# Mutations in a minibinder against ribosomal RNA large subunit methyltransferase H

Target, the Syntrophobacteraceae enzyme (possibly a single domain of it): MKIRLLFVGKTNLPEVESGVARYVERIRRYAPITVRTVRAEKIGKKANEDLVRLKESERLLSAVEARSHLVVWDERGRLMTSEEFAAFLGDLEKRAVPETCMAVGGPLGFASTVRERANDLLSLSRMTFPHDLARLLVTEQIYRAFTILKGEPYHK

Starting binder, 87 residues: SDEDDERFLRDRLGLFDLAFRIVMRALEREYEARLRRLRERGEDSPEALEAARRRAERRQRELAAFAREYKASMRRDHERWKRRRRQ

Predicted starting complex, target first:
Amino acid sequence: MKIRLLFVGKTNLPEVESGVARYVERIRRYAPITVRTVRAEKIGKKANEDLVRLKESERLLSAVEARSHLVVWDERGRLMTSEEFAAFLGDLEKRAVPETCMAVGGPLGFASTVRERANDLLSLSRMTFPHDLARLLVTEQIYRAFTILKGEPYHK
Amino acid sequence: SDEDDERFLRDRLGLFDLAFRIVMRALEREYEARLRRLRERGEDSPEALEAARRRAERRQRELAAFAREYKASMRRDHERWKRRRRQ
Repeated sequence: MKIRLLFVGKTNLPEVESGVARYVERIRRYAPITVRTVRAEKIGKKANEDLVRLKESERLLSAVEARSHLVVWDERGRLMTSEEFAAFLGDLEKRAVPETCMAVGGPLGFASTVRERANDLLSLSRMTFPHDLARLLVTEQIYRAFTILKGEPYHK
Repeated sequence: SDEDDERFLRDRLGLFDLAFRIVMRALEREYEARLRRLRERGEDSPEALEAARRRAERRQRELAAFAREYKASMRRDHERWKRRRRQ
């Protein structure tokens, strides 16, 4: 099963960007994984946040293939333990899902069109995190899930 | 090796410590900026200032609690994983 991380806008904190890259390299030992960042909209003085959110969401959805399983990370989603999330990914593998997209929103979050397309809506916590931290947390959870599923050492 | 695994755990915890600290400082700066905007606009009633303060303190406490539990969960998962491999 192929994993694709989808982000809206660049990671702002270099230490987080580097950390996400380290986890992606570790995940790659278990599954093919790529990271795609769609362009954020400029938020100007007169910006309509709803319009920006919609444009960013449409840009993200255009990166999702029709046959891909879309997981959206959003505070309204279902909370899972790490063991439950590992079982969730294992089920997708058993079902021979070709690609699973993991979408993490930018500062404005997602429009309803993204949630409507989502196959699953998951949450890290009921509190809202800055998008950089959310990216790091989601990436670590994916890594942890594979260590649980495969029962292998962290490094190999 | 067990040494490589322990080093990776330490590196991961250090990375999250740094990330949580950076976010905590950003929340502090956001609060200070909010106070400045309220004062500049004349929207700085005692009630508005107190609401801004309570919101900031709640967010900081929630992040701190989440950070502690998240790191604890990383340690527990590592120890559980070690035990499974030995058995």

The site is largely helical. Target Leu133, Leu136 and Leu137 form a hydrophobic patch, bordered by Tyr23, Glu140, Gln141, several arginines and a loop bearing Met127 and Pro130. The binder covers it with two helices. All structures and outcomes here are computed, not measured.

## Helix 1 and the target's Glu15–Arg22 edge

The first variant combines L15A and L18K in helix 1, where Leu15 rests against target Gly19 and Leu136, and Leu18 against target Glu15. What the pair does is reduce predicted binding. Ala15 only grazes target Arg22 and Tyr23, and Lys18 finds no lasting partner. Lost hydrophobic cover is a likely cause, and the starting binder remains the working design.

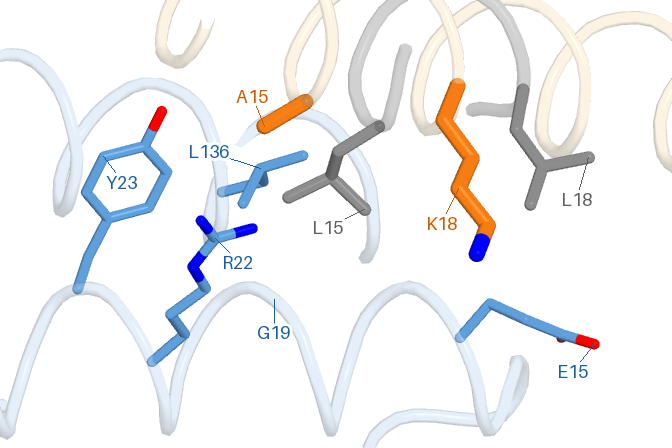
L15A and L18K near target Glu15, Gly19 and Leu136, with old side chains gray, new ones orange and target residues blue. In every panel, a dashed line is a polar contact in that particular model; the discussion ignores those that don't recur across predictions.

D11S removes a helix 1 salt bridge to target Arg22. This variant is predicted to perform better than the working design and replaces it. Ser11 only brushes Arg22, but binder Asp5 now pairs with target Arg26 and Arg29. The smaller residue may let the helix settle closer to those arginines.

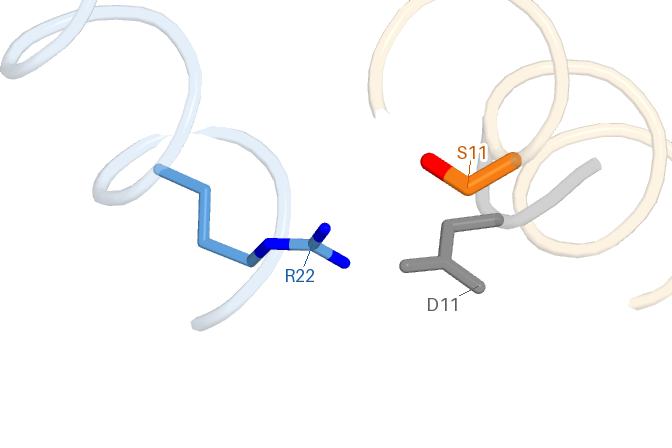
D11S beside target Arg22.

## The central patch and its surroundings

L9G, Y70N, D77E and R80G come together. Leu9 in helix 1 skims target Tyr143. In helix 2, Tyr70 lies against target Leu137 and hydrogen-bonds to Glu140 and Gln141, Asp77 touches target Arg144, and Arg80 pairs with target Glu83. With these mutations, predicted binding weakens sharply. The binder docks differently, with Asn70 just reaching target Pro130 and Glu77 meeting Met127. Losing the ring may matter, though two new glycines could also loosen the helices.

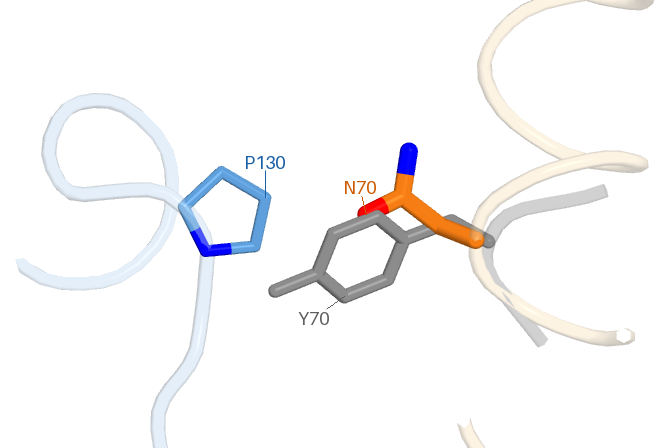
Y70N near target Pro130, with the old binder laid onto the new pose.

A26Y enlarges a helix 1 residue that has no stable contact, while Y70W replaces the tyrosine bonded to target Glu140 and Gln141. Together they greatly reduce modelled binding. Tyr26 reaches target Pro130, and Trp70 touches target Leu124, Leu137, Glu140 and Gln141 but makes neither hydrogen bond. Bulk probably cannot substitute for the tyrosine hydroxyl.

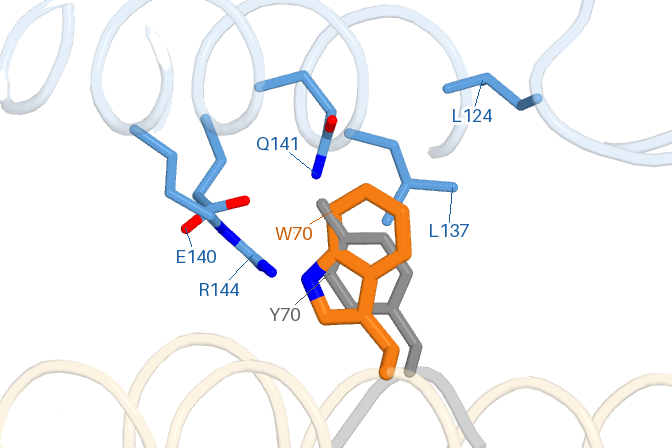
Y70W among target Leu124, Leu137, Glu140, Gln141 and Arg144.

F16I changes the helix 1 ring that spans target Tyr23, Leu136, Leu137 and Glu140. The variant is predicted to perform worse than the working design. Ile16 keeps only the two leucines, suggesting that a shorter, branched side chain cannot fill this space.

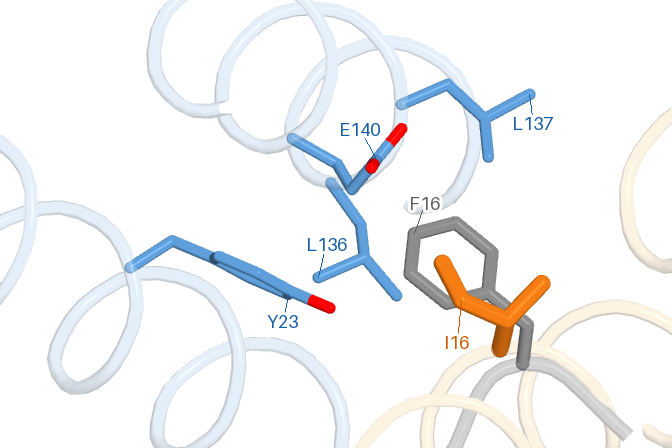
F16I with target Tyr23, Leu136, Leu137 and Glu140.

D5R, I22V, F66L and Y70W alter Tyr70 and three other contacts: Asp5 with target Arg26 and Arg29, Ile22 with target Leu13, and helix 2's Phe66 with target Ser125, Phe129 and Leu137. Here predicted binding falls steeply. In a different pose, Arg5 has no partner, Val22 meets target Tyr23 and Leu136, Leu66 grazes Leu13, and Trp70 moves to Pro130 and Leu133. Charge repulsion and disrupted aromatic packing could both contribute.

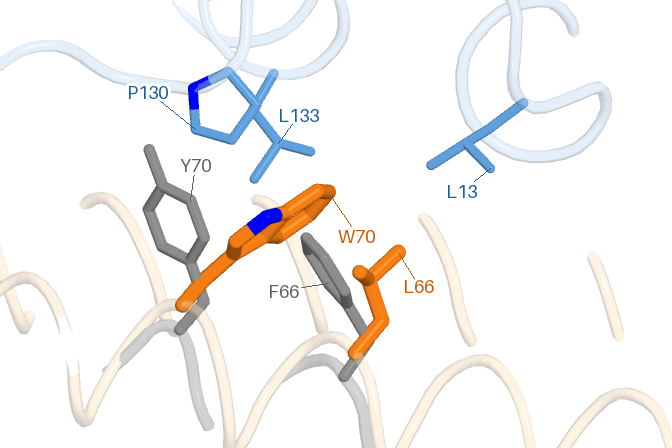
Y70W and F66L near target Leu13, Pro130 and Leu133, with the old binder laid onto the new pose.

Y70E replaces the same tyrosine, and M74F enlarges a helix 2 neighbour lightly touching target Tyr23 and Arg144. What they do is cut predicted binding severely. No reliable docking emerges. A carboxylate between target Leu137 and Glu140 would plausibly be unfavourable, though Phe74 may share responsibility.

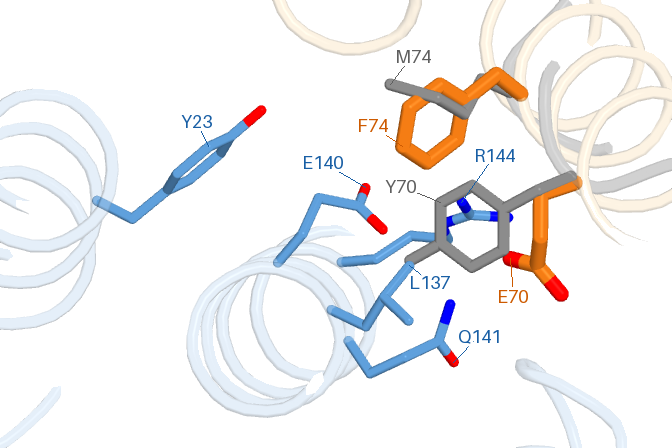
Y70E and M74F laid onto the earlier design's pose, near target Tyr23, Leu137, Glu140, Gln141 and Arg144.

## Polar borders and the target's C-terminal tail

R12A truncates a helix 1 arginine that touches target Tyr23 and pairs with Glu140, close to the like-charged Arg144. The variant performs on par with the working design in the prediction and is not adopted. Ala12 retains the Tyr23 contact. Relief from repulsion may offset the lost salt bridge.

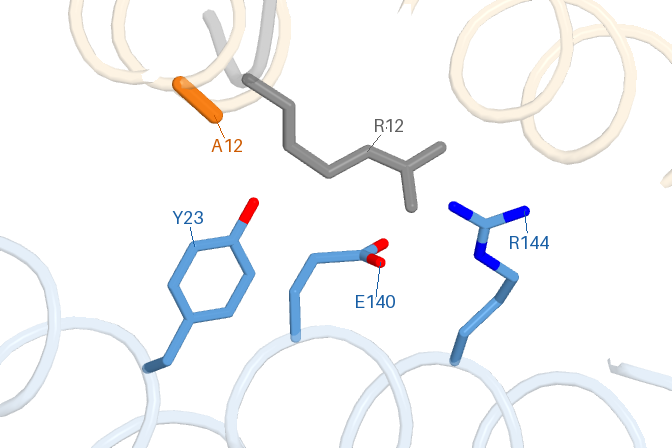
R12A near target Tyr23, Glu140 and Arg144.

E62R reverses the charge of a helix 2 residue lying against target Met127. With it, modelled binding weakens drastically. The binder has no dependable placement, which that single contact does not explain.

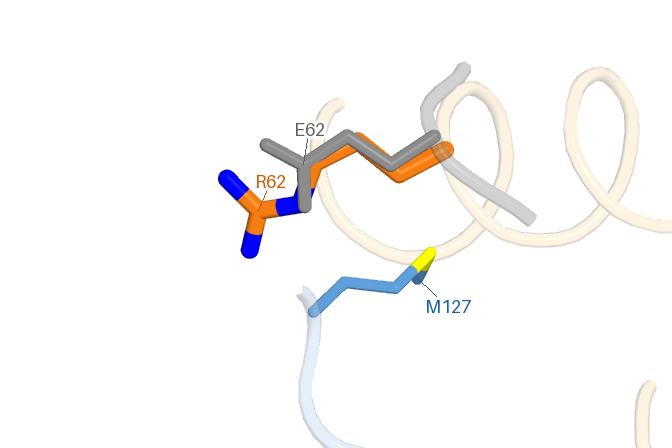
E62R beside target Met127.

F8Y, F16I, R80M and R84L change both helices. Phe8 contacts target Arg22, Tyr23, Arg26 and Tyr143, and Phe16 covers the central patch. Arg80 pairs with target Glu83, and Arg84 hydrogen-bonds to the target's Ile148 backbone. The set reduces predicted binding. The pose shifts and Tyr8 hydrogen-bonds to target Tyr143, but both arginine bonds and Asp5's salt bridges disappear. Ile16 again misses target Tyr23 and probably contributes.

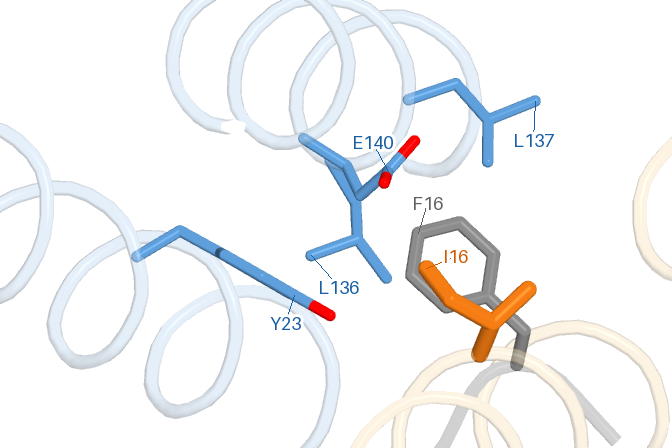
F16I with target Tyr23, Leu136, Leu137 and Glu140.

R12A returns with I22A, A26Y and W81F. Arg12 pairs with target Glu140 and Ile22 touches target Leu13, while Ala26 and helix 2's Trp81 lack stable contacts. The variant is predicted to outperform the working design, and all four mutations carry forward. The binder shifts: Phe81 lies along target Ile148 and Gly151–Pro153, Ala12 and Phe8 reach target Tyr154, Ala22 meets target Glu15, and Tyr26 takes over target Leu13. New packing at both ends may outweigh the loss of Asp5's salt bridges, but no mutation can be credited individually.

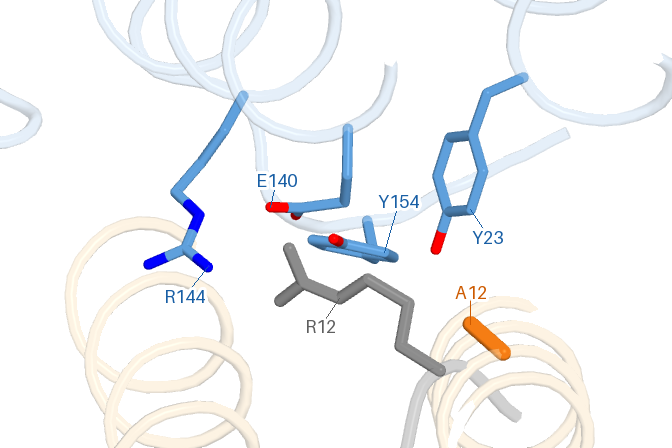
R12A with target Tyr23, Glu140, Arg144 and Tyr154.

L15E, A22R, L27F and Y70N follow. Leu15 covers target Gly19, Arg22 and Leu136, Ala22 touches target Glu15, Leu27 skims target Pro130, and Tyr70 holds its hydrogen bonds. With this set, predicted binding drops sharply. Binder Glu15 pairs with target Arg22, binder Arg22 with target Glu15, and Phe27 meets Pro130, but Asn70 scarcely reaches Leu137. The new salt bridges apparently cannot repay the lost central contacts.

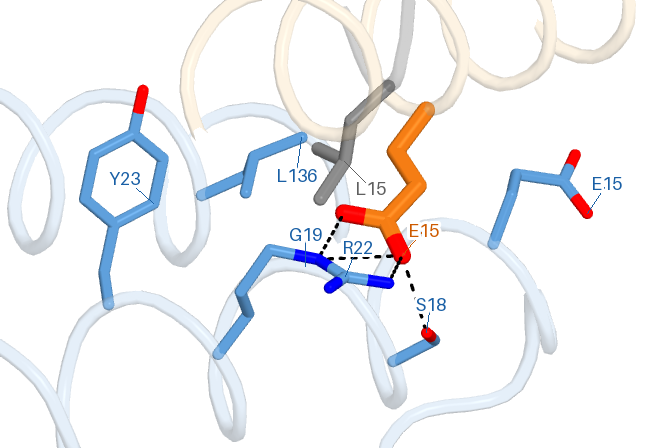
L15E near target Glu15, Gly19, Arg22 and Leu136.

A12P, Y26K, E62V and M74F alter two residues touching target Tyr154 (Ala12 and Met74), Tyr26 against target Leu13, and Glu62, which grazes target Met127. What they do is lower computed binding greatly. Pro12 makes a backbone hydrogen bond to target Tyr23, Lys26 pairs with target Asp132, and Phe74 reaches Glu140, but Phe8 loses target Arg26, Tyr154 and His155. Proline may distort helix 1.

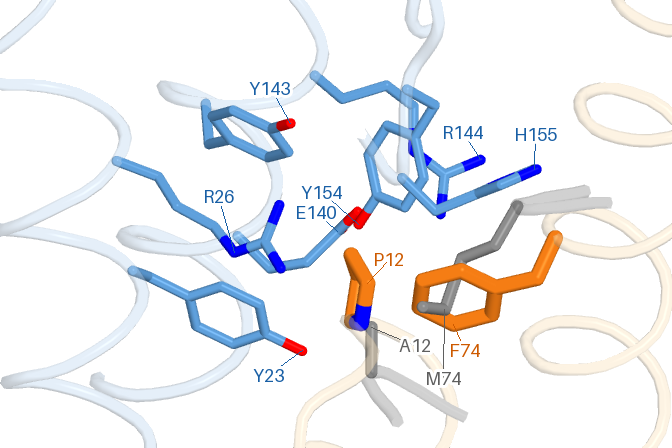
A12P and M74F near target Tyr23, Glu140, Tyr154 and His155.

## The outer ends of the interface

Y26L and R85S replace residues touching target Leu13 and Pro153, respectively. The variant is predicted to match the working design, which stays unchanged. Leu26 moves to target Pro130 and Ser85 loses contact, suggesting that neither original side chain is essential.

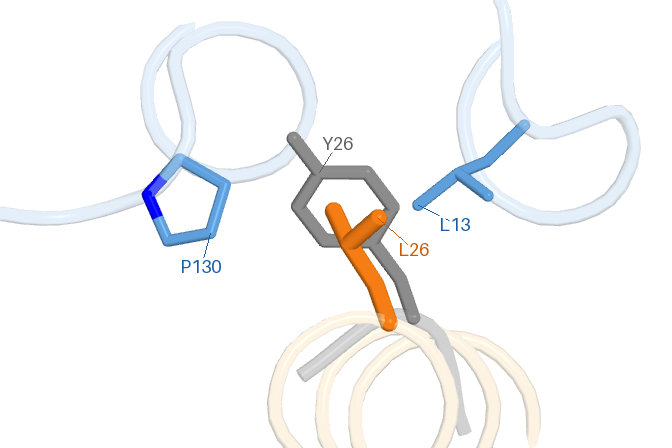
Y26L near target Leu13 and Pro130.

L9W enlarges a helix 1 residue resting on target Tyr154. With it, predicted binding holds steady, and the mutation is not kept. Trp9 only brushes target Tyr143. Phe8 trades the target's tail for Tyr23 and Tyr143, and Asp5 regains target Arg26, so gains and losses may cancel.

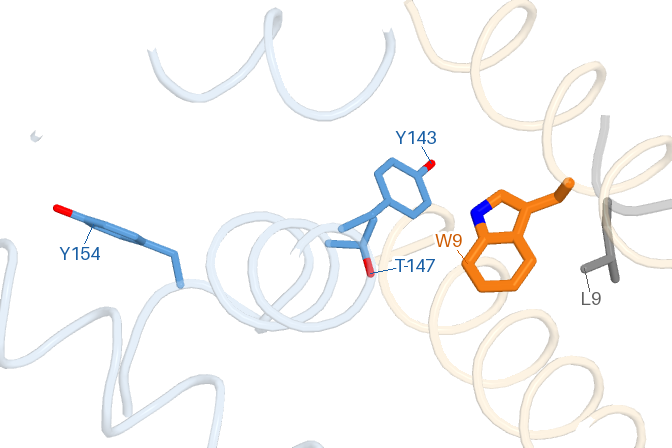
L9W near target Tyr143, Thr147 and Tyr154.

L9F replaces the same leucine, alongside L18R at a position lightly touching target Glu15. What the pair does is boost predicted binding, giving a new working design. Phe9 has no lasting contact and Arg18 only grazes Glu15. However, as Phe8 leaves the tail, binder Asp4 pairs with target Arg26 and Arg29, and Asp5 with Arg26. The benefit is probably indirect.

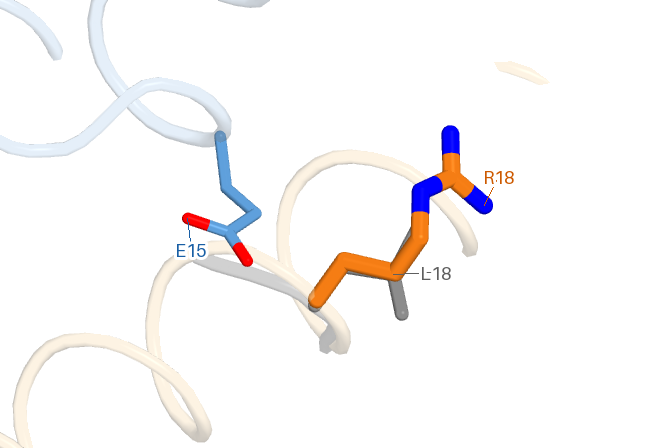
L18R beside target Glu15.

D4W, Y26W, E62L and R84N change Asp4, with its two salt bridges; Tyr26, against target Leu13 and Pro130; Glu62, against target Met127; and Arg84, paired with target Glu152. The variant is predicted to perform worse than the working design. Trp4 merely lies against the arginines, Trp26 keeps only Pro130, Leu62 retains Met127, and Asn84 hardly reaches Glu152. Lost charge pairing at both ends is a plausible cause.

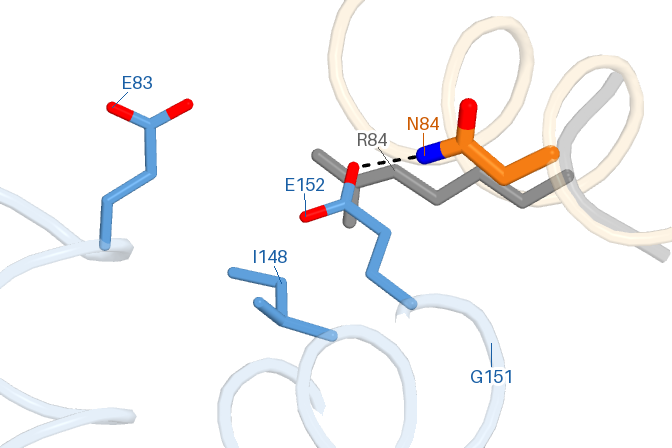
R84N near target Glu83, Ile148, Gly151 and Glu152.

## The complete interface

The best design carries L9F, D11S, R12A, L18R, I22A, A26Y and W81F. It is predicted to bind far better than the start, with a confidently modelled interface.

Final binder: SDEDDERFFRSALGLFDRAFRAVMRYLEREYEARLRRLRERGEDSPEALEAARRRAERRQRELAAFAREYKASMRRDHERFKRRRRQ

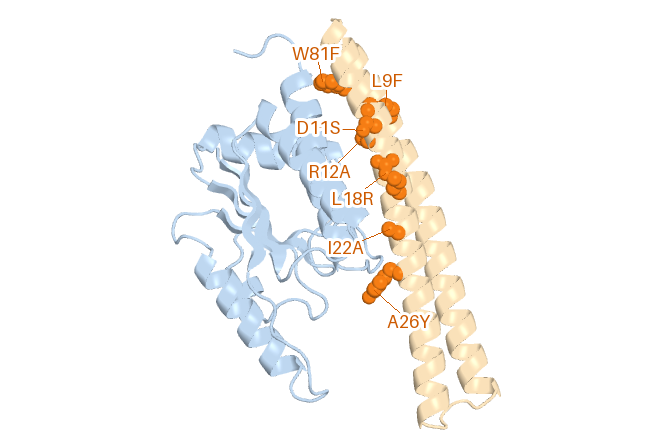
The final complex, with the target pale blue, the binder pale orange and side chains that differ from the start as orange spheres.

The predictions favour a hydrophobic centre: binder Leu15 over target Gly19 and Leu136, Phe16 spanning Tyr23 and Leu136, and Phe66 by Phe129 and Leu137. Binder Tyr70 supplies both a ring and hydrogen bonds to target Glu140 and Gln141. Every variant replacing it fares far worse, although each carries other mutations.

Around this centre, they favour acidic binder residues 4 and 5 facing target Arg26 and Arg29, an aromatic residue at 8, and arginines at 80 and 84 facing target Glu83 and Glu152. Small side chains suit binder positions 11 and 12, while 9 and 26 accept several bulky residues. The predictions argue against Ile16, Arg62, probably glycine or proline within the helices, and trading central packing for peripheral salt bridges.